# Editing an antibody against a Pseudomonas DUF1161 protein

The target, a DUF1161 domain-containing protein from Pseudomonas: MIVAGNALAAPKACEDLKAEIEAKIQAQGVTSYTLEIISAEEAKSQDPAMIVGSCNFGRMKIIYQKNDR

The starting antibody Fv, numbered sequentially along its heavy (H:) and light (L:) chains: VH: EVQLVESGGGLVQPGGSLRLSCAASGFILILYTMHWVRQAPGKGLEWVASILAFRNYISYADSVKGRFTISADTSKNTAYLQMNSLRAEDTAVYYCARGGGYDYDGPTSNTLYYWGQGTLVTVSS VL: DIQMTQSPSSLSASVGDRVTITCRASQSIYDDLAWYQQKPGKAPKLLIYSADYLRSGVPSRFSGSRSGTDFTLTISSLQPEDFATYYCQQALITPVTFGQGTKVEIK

Predicted structure:
């Protein structure tokens, strides 16, 4: 079963991209945020402007949100 | 709140130079493709250049290659357009705009989600 | 390069009218088409992305559609605040290209 109510098990390339993006966020001094790999289907309910990356032939999106309280 | 604020426009003679700045707030600039789009008085929109600083992906319109340089200073969250060898046809309002994030094959989208207010560049004798 | 041919160049319509603006790509761009609204003295504002997805906060009277390389922006019931110039843009590849614009004027 590869489909859940959350993102599919992310390919290693998606985890590598997420880690690279996270390093860039942290280098900017941002300490409170969420960064998630979710399926493209799940991303349809999200503001597309929050998408900072895409991987696995567009099937997975990386969503960034800075937490301000 | 995402904001883009252009500055650096002005009056310049042909052959002169200007450097435009696009100060970004409300998002981390290195994560997104940044674009410059210009609009000559009474005319339509013309894309000028883009940069995705995350992977240093840069592209230019043919009309500006060799004369303009797009760059980003990620520590200042600011994109730049260095304009050299300016010509009368470069007269326009210059907008910066934020595009999409990273995909392994380049930017995720060239759709321009957010725009600054623009800065006027006038190239005249 | 991908050319975007937009029509008409201008139109006059009354409040309440249905307005249709078309844009044709010189080659396939799939659904990678955006529509922008620009009012005098202001920056363009994204209305529709991916051909038919309405940007959050944009009134539902705006819609987009695609048939092959032909794209349409429709305003179902024109309002006074819709007086503006509209641009299509292909978002598939660089160089990024726009249609020449359609000026919508109130009769």
């Amino acid at each position: 079963m590869i489909v859940a109510g959350n993102a599919l098990a992310a390919p290693k390339a998606c985890e590598d991209l997420k880690a690279e993006i996270e390093a860039k966020i942290q280098a900017q001094g941002v300490t409170s945020y969420t960064l998630e790999i979710i399926s493209a289907e799940e991303a349809k309910s999200q503001d597309p402007a929050m998408i900072v990356g895409s991987c696995n032939f567009g099937r997975m999106k990386i969503i960034y949100q800075k937490n301000d309280r | 709140e995402v904001q883009l604020v252009e500055s650096g426009g002005g009056l310049v003679q042909p052959g002169g130079s200007l450097r435009l700045s696009c100060a970004a707030s409300g998002f981390i600039l290195i994560l997104y493709t940044m674009h410059w789009v210009r609009q000559a008085p009474g005319k339509g929109l013309e894309w000028v250049a883009s940069i995705l600083a995350f992977r240093n992906y840069i592209s230019y319109a043919d009309s500006v290659k060799g004369r303009f340089t797009i760059s980003a200073d990620t520590s200042k969250n600011t994109a730049y357009l260095q304009m050299n060898s300016l010509r009368a046809e470069d007269t326009a309002v210059y907008y910066c705009a934020r595009g999409g994030g990273y995909d392994y094959d380049g930017p995720t989208s060239n759709t321009l989600y957010y725009w600054g207010q623009g800065t006027l560049v006038t190239v005249s004798s | 390069d991908i050319q975007m041919t937009q029509s008409p160049s201008s139109l006059s319509a009354s409040v309440g009218d249905r307005v249709t603006i078309t844009c044709r790509a010189s080659q396939s761009i799939y659904d990678d088409l955006a529509w922008y609204q620009q009012k005098p003295g202001k920056a363009p504002k994204l209305l529709i992305y991916s051909a038919d997805y309405l940007r959050s906060g944009v009134p539902s009277r705006f819609s987009g559609s695609r048939s092959g390389t032909d794209f349409t922006l429709t305003i179902s019931s024109l309002q006074p605040e819709d007086f503006a110039t509209y641009y299509c843009q292909q978002a598939l590849i660089t160089p990024v290209t726009f249609g020449q614009g359609t000026k919508v004027e109130i009769k």

All structures and outcomes here were predicted by computer, and none was measured.

## Trial 1

Phenylalanine went in place of H:Ile28, which lay against the target's Ile25 and Gln28, and tyrosine in place of H:Arg55, which formed a salt bridge with Glu20. (Residues without a prefix belong to the target.)

Computed binding went down, and the starting design remained the template for further edits. The antibody could not be placed reliably on the target, so the cause is uncertain, though losing the charge pair is plausible.

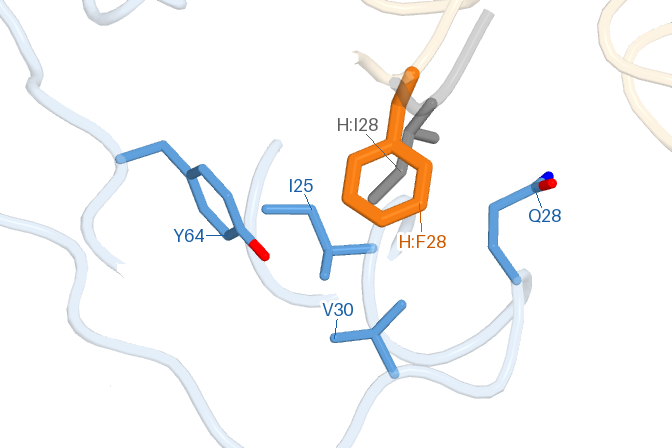
Phenylalanine in place of H:Ile28, with the old side chain gray, the new one orange, and the target's Ile25, Gln28, Val30 and Tyr64 blue. Each close-up shows one of several predicted models, with close polar atoms joined by dashes; the discussion ignores those that don't recur across predictions.

## Trial 2

This trial put leucine in place of H:Ile28 and aspartate in place of L:Tyr49, a framework residue resting on Pro48.

Computed binding held about level, and the template stayed. Leucine kept the isoleucine's partners and reached Val30, while aspartate lost hold of Pro48. A gain may have offset a loss, or neither mattered much.

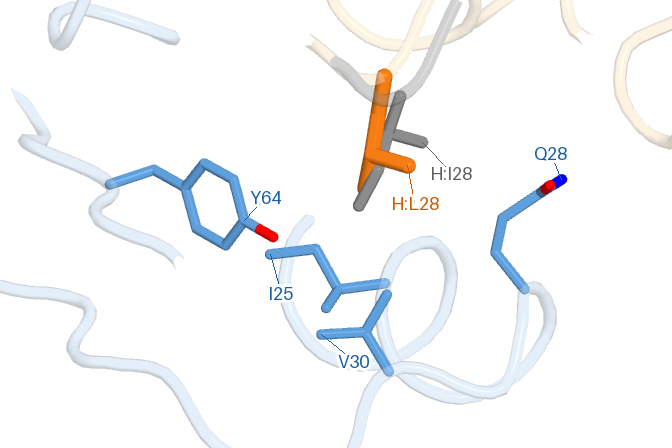
Leucine in place of H:Ile28, beside the target's Ile25, Gln28, Val30 and Tyr64.

## Trial 3

Isoleucine was tried in place of H:Leu31, which nestled among Ile21, Lys24 and Val52, with valine in place of H:Gly101, which grazed Ile51 and Val52.

The pair was computed to be unfavorable and was dropped. No dependable complex emerged. Both new side chains branch next to the backbone, which might be awkward in close quarters.

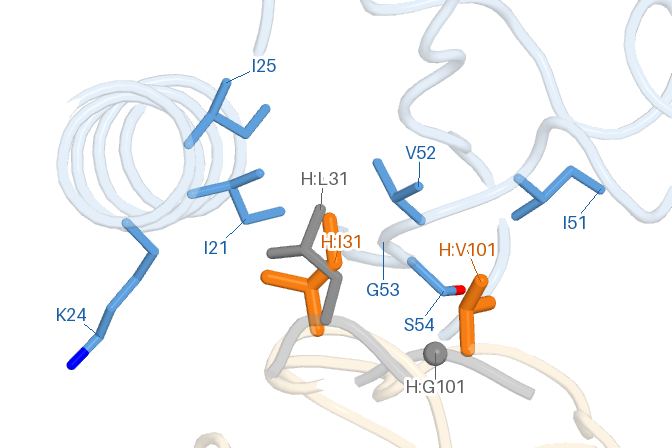
Isoleucine in place of H:Leu31 and valine in place of H:Gly101, near the target's Ile21, Lys24, Ile51 and Val52.

## Trial 4

Valine went in place of H:Ile30, a neighbor of Lys24, and proline in place of H:Gly101 in CDR-H3.

Computed binding went up, making this the template. Valine still met Lys24, and proline settled against Ile51 and Val52. H:Tyr32 gained a hydrogen bond to the Ile51 backbone, and H:Asp105 reached Asn56. Proline may have filled a gap while stiffening the loop, though its share of the gain was not isolated.

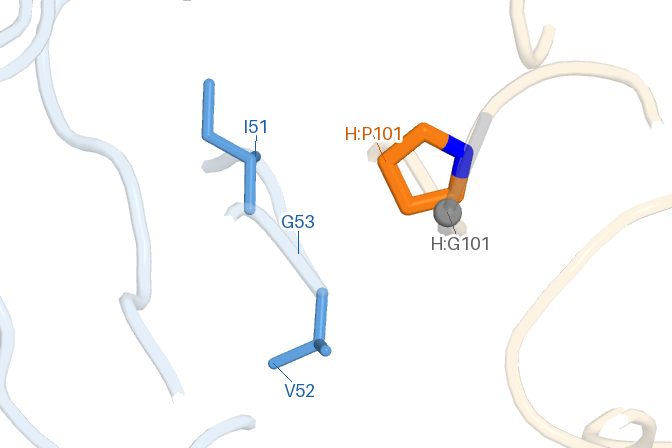
Proline in place of H:Gly101, with the target's Ile51, Val52 and Gly53.

## Trial 5

Next came leucine in place of H:Tyr32, which hydrogen-bonded to the backbone of Ala49 and Ile51, and phenylalanine in place of L:Arg55, which had no lasting target contact.

Computed binding rose sharply, and both edits joined the template. Leucine only brushed Ile51 and Val52, but phenylalanine lay against Pro48, and H:Arg98 drew closer to Ala49. Aromatic rings pair well with proline, so covering Pro48 may have helped. The tyrosine's hydrogen bonds were apparently dispensable.

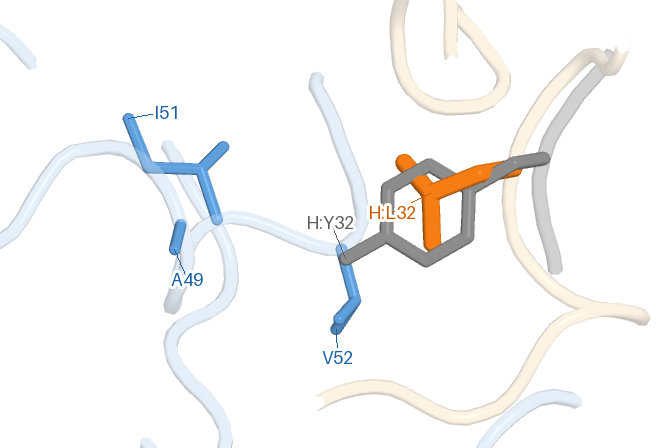
Leucine in place of H:Tyr32, near the target's Ala49, Ile51 and Val52.

## Trial 6

Valine was put in place of H:Phe54, whose ring spanned Leu17, Glu20, Ile21 and Lys24. Aspartate went in place of H:Tyr114, which touched Ala49 and hydrogen-bonded to its backbone.

Computed binding fell steeply, so neither was kept. Valine reached only Lys24, aspartate found no partner, and H:Arg98 lost its hydrogen bond to Ala49. The shorter side chains probably left both the helix and the Ala49 patch poorly covered.

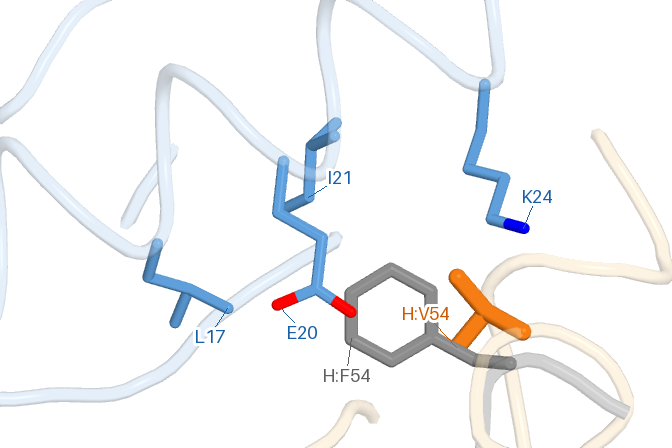
Valine in place of H:Phe54, facing the target's Leu17, Glu20, Ile21 and Lys24.

## Trial 7

The edits were phenylalanine in place of H:Arg55, the partner of Glu20, and tyrosine in place of H:Asp103, which sat against Ser54.

They were computed to be strongly unfavorable and were discarded. The binding arrangement became uncertain. As in trial 1, an uncharged ring could not replace the salt bridge, though added bulk beside Ser54 might also have interfered.

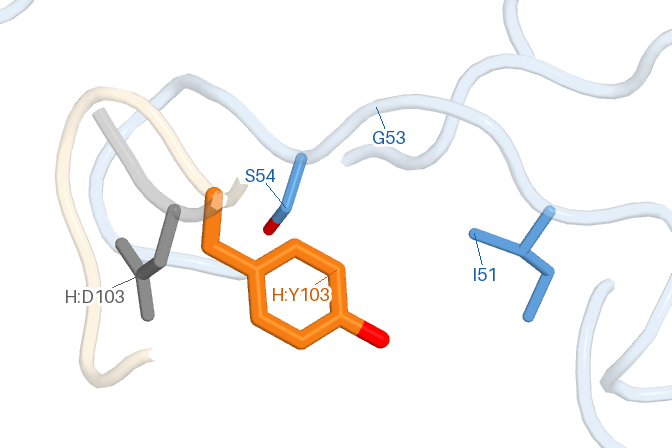
Tyrosine in place of H:Asp103, near the target's Ile51, Gly53 and Ser54.

## Trial 8

Lysine went in place of H:Pro101, which lay along Ile51, Val52 and Gly53. Isoleucine went in place of H:Tyr104, which touched Ala13, Leu17 and Cys55 and shared a backbone hydrogen bond with Ser54.

A large drop in computed binding left the template as it was. No trustworthy complex was predicted. A flexible, charged lysine seems ill suited to the nonpolar spot proline occupied, but the isoleucine may have contributed.

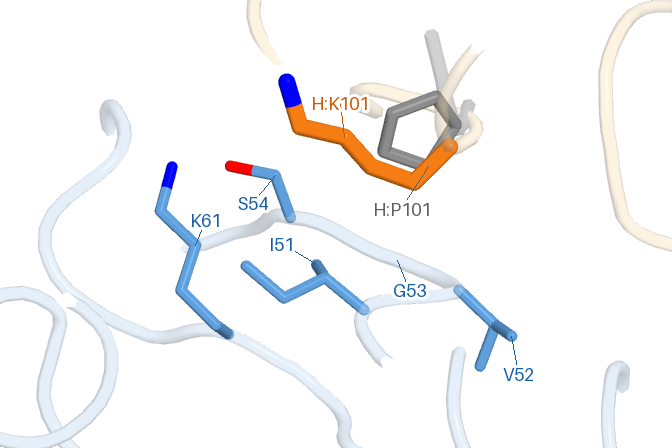
Lysine in place of H:Pro101, with the target's Ile51, Val52, Gly53, Ser54 and Lys61.

## Trial 9

This trial placed tryptophan in place of H:Arg98, which hydrogen-bonded to the Ala49 backbone, and alanine in place of H:Asp105, which did likewise with Asn56 and Phe57.

Computed binding went far down, and the edits were set aside. Tryptophan touched Pro48 and Ala49, and alanine touched Phe57, but the hydrogen bonds were gone, as was one from H:Thr74 to Gln28. Nonpolar contact probably could not make up for these polar anchors.

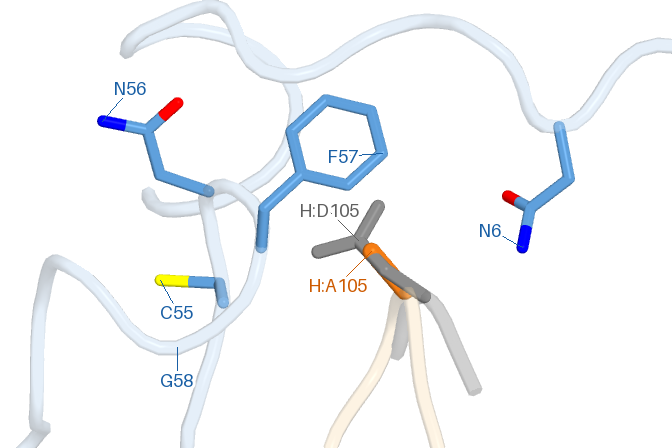
Alanine in place of H:Asp105, by the target's Cys55, Asn56, Phe57 and Gly58.

## Trial 10

Two starting residues returned: isoleucine in place of H:Val30, which now only skimmed Lys24, and arginine in place of L:Phe55, which covered Pro48.

The reversal was computed to be unfavorable and was not adopted. Isoleucine met Lys24 more fully, while arginine left Pro48. Together with trial 5, this suggests that the light-chain ring was useful, although it never changed alone.

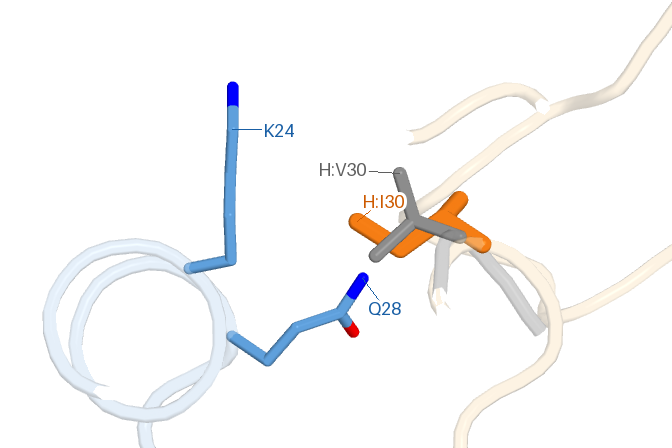
Isoleucine in place of H:Val30, near the target's Lys24 and Gln28.

## Trial 11

Valine went in place of both H:Ile28, then touching Ile25, Gln28 and Tyr64, and H:Leu31, touching Ile21, Lys24 and Val52.

Computed binding dropped heavily, and the template stood. H:Val28 lost Ile25 and made only glancing contacts, while H:Val31 no longer reached Lys24. Each was a carbon shorter than before, which likely loosened CDR-H1 against this largely hydrophobic surface.

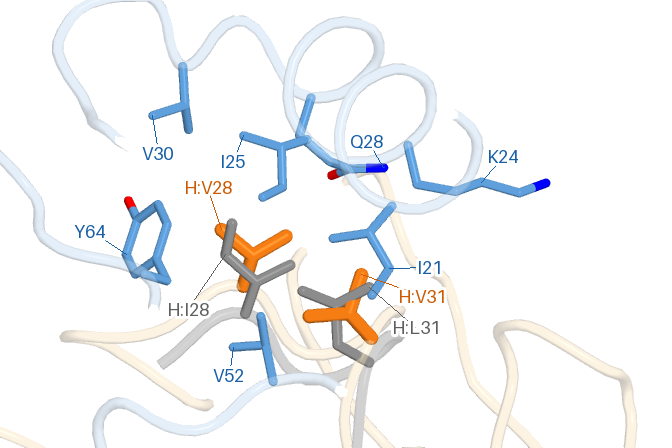
Valine in place of H:Ile28 and H:Leu31, among the target's Ile21, Lys24, Ile25, Gln28, Val52 and Tyr64.

## Trial 12

Isoleucine was tried in place of H:Tyr114, the hydrogen-bond partner of Ala49, and in place of L:Ser56, which adjoined Pro48.

Down went computed binding, and neither edit carried forward. H:Ile114 made no stable contact, and L:Ile56 merely brushed Asp47. Like aspartate in trial 6, isoleucine apparently lacked the reach that brought tyrosine to Ala49.

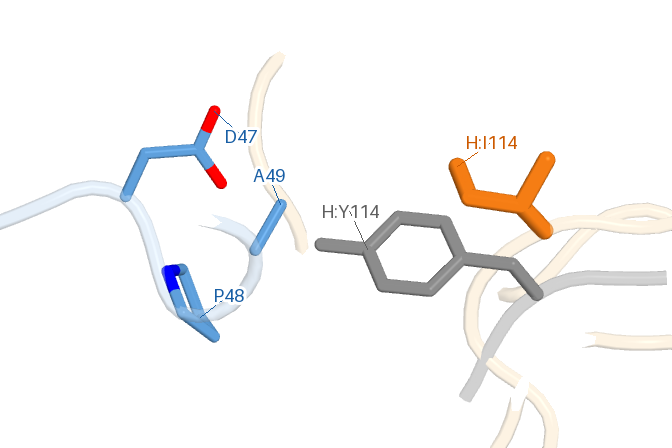
Isoleucine in place of H:Tyr114, near the target's Asp47, Pro48 and Ala49.

## Trial 13

Threonine went in place of H:Ile28, beside Ile25, Gln28 and Tyr64, with valine again in place of H:Leu31, beside Ile21, Lys24 and Val52.

This was computed to be highly unfavorable, leaving the template unchanged. Threonine hydrogen-bonded to Gln28 but gave up Ile25 and Tyr64, and valine again missed Lys24. The new bond seemingly did not repay the lost nonpolar contact.

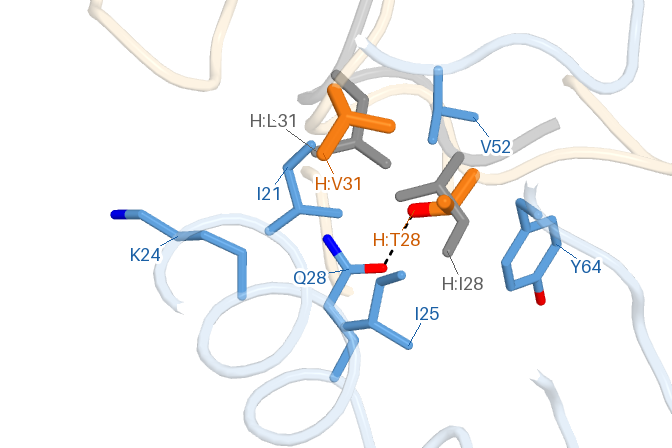
Valine in place of H:Leu31 and threonine in place of H:Ile28, with the target's Ile21, Lys24, Ile25, Gln28, Val52 and Tyr64.

## Trial 14

In CDR-H2, lysine went in place of H:Phe54, which covered the helix from Leu17 to Lys24, and asparagine in place of H:Arg55, which paired with Glu20.

Computed binding plunged, and the pair was rejected. The prediction offered no reliable complex. Removing the ring and the salt bridge together may have undone this loop's grip, even with a new positive charge next door.

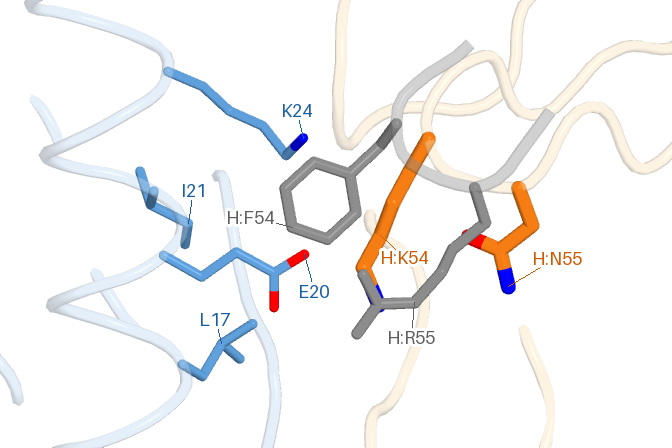
Lysine in place of H:Phe54 and asparagine in place of H:Arg55, opposite the target's Leu17, Glu20, Ile21 and Lys24.

## Trial 15

Glutamate went in place of H:Ile28 (on Ile25, Gln28 and Tyr64), phenylalanine in place of H:Pro101 (on Ile51 through Gly53), and glycine in place of H:Tyr102, which touched Leu17 and bonded backbone to backbone with Ser54.

The set was computed to be very unfavorable and was not retained. Glutamate gained a salt bridge with Lys66 and a hydrogen bond to Tyr64, and phenylalanine extended to Ser54. However, glycine lost the tyrosine's contacts, and H:Phe54 also left Leu17. Uncovering Leu17 and loosening CDR-H3 may have outweighed the gains.

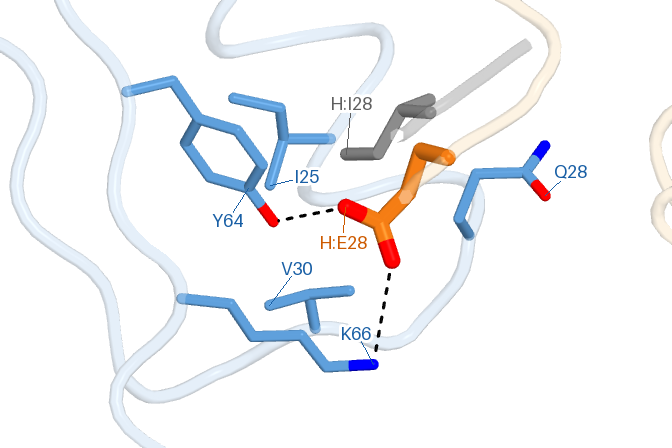
Glutamate in place of H:Ile28, near the target's Ile25, Val30, Tyr64 and Lys66.

## Trial 16

Leucine went in place of H:Ile28, still on Ile25, Gln28 and Tyr64. With it came proline in place of H:Thr33 and glutamate in place of L:Ile93, neither of which had consistently touched the target.

Computed binding went up, and this became the template. Leucine held Ile25 and Tyr64, while the other new residues stayed clear of the target. H:Val30 gained Gln28, H:Leu31 gained Ile25 and H:Leu32 closed on Val52, though H:Thr74 lost its bond to Gln28. CDR-H1 seems to have settled more snugly, but no single edit can take the credit.

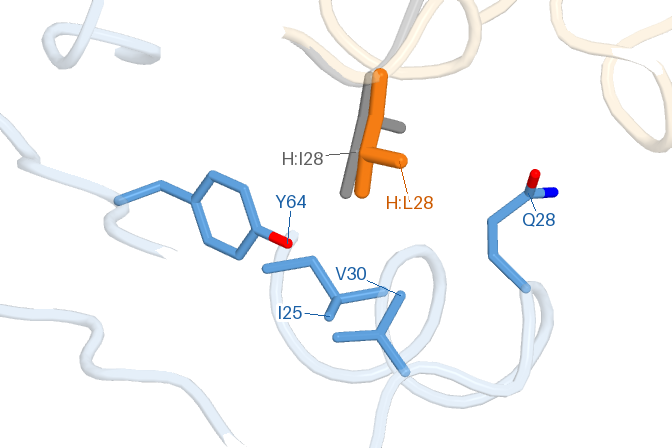
Leucine in place of H:Ile28, alongside the target's Ile25, Gln28, Val30 and Tyr64.

## Trial 17

Valine went in place of H:Tyr104, which contacted Ala13, Leu17, Cys55 and the Ser54 backbone, and asparagine in place of L:Asp31, which had no steady partner.

Computed binding barely moved, so the template stayed. Valine lost Ala13 and Leu17 but kept Cys55 and the backbone bond, and asparagine remained uninvolved. The backbone may matter more here than the ring, which would point toward the lysine as the trouble in trial 8.

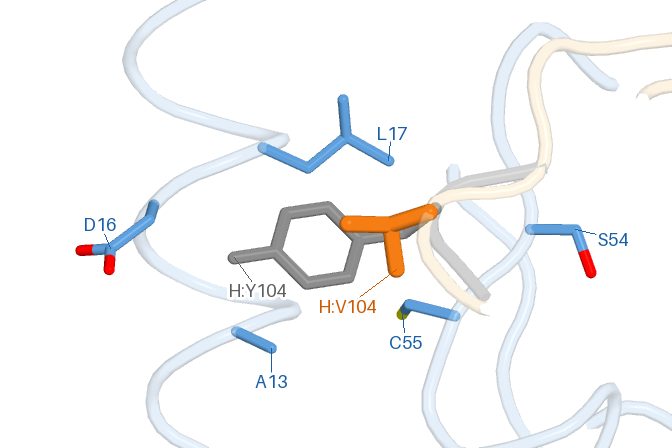
Valine in place of H:Tyr104, with the target's Ala13, Leu17, Ser54 and Cys55.

## What this target wants

The best design came from trial 16 and carried the edits of trials 4, 5 and 16. Its complex was confidently modelled, with computed binding far above that of the start.

Its sequence: VH: EVQLVESGGGLVQPGGSLRLSCAASGFLLVLLPMHWVRQAPGKGLEWVASILAFRNYISYADSVKGRFTISADTSKNTAYLQMNSLRAEDTAVYYCARGGPYDYDGPTSNTLYYWGQGTLVTVSS VL: DIQMTQSPSSLSASVGDRVTITCRASQSIYDDLAWYQQKPGKAPKLLIYSADYLFSGVPSRFSGSRSGTDFTLTISSLQPEDFATYYCQQALETPVTFGQGTKVEIK

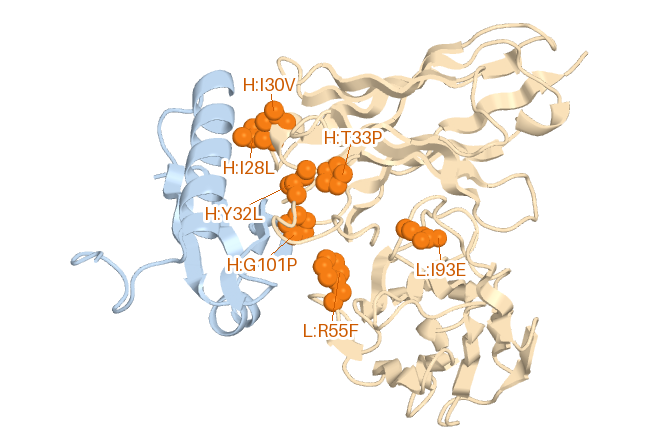
The final complex, with the target pale blue, the binder pale orange, and side chains that differ from the start as orange spheres.

Because edits always came in groups, preferences at single positions are inferences. The predictions favor leucine-sized hydrophobic side chains at H:28 and H:31, covering Ile21, Ile25, Val52 and Tyr64, with H:Val30 and H:Leu32 alongside. On the helix from Leu17 to Lys24, they favor the broad ring of H:Phe54 and the positive charge of H:Arg55 opposite Glu20.

Along the strand from Val52 to Cys55, they favor a compact, rigid H:Pro101 and backbone hydrogen bonds from H:102 and H:104 to Ser54. H:Tyr102 also covers Leu17, whereas H:104 tolerated valine. At the edges, they favor H:Asp105 bonding to the backbone of Asn56 and Phe57, H:Arg98 and H:Tyr114 bonding to that of Ala49, and an aromatic L:55 over Pro48.

The predictions argue against shortening H:28 and H:31, giving up the ring at H:54 or the charge at H:55, placing long or bulky side chains at H:101, and trading the backbone-binding anchors at H:98, H:105 and H:114 for nonpolar contact.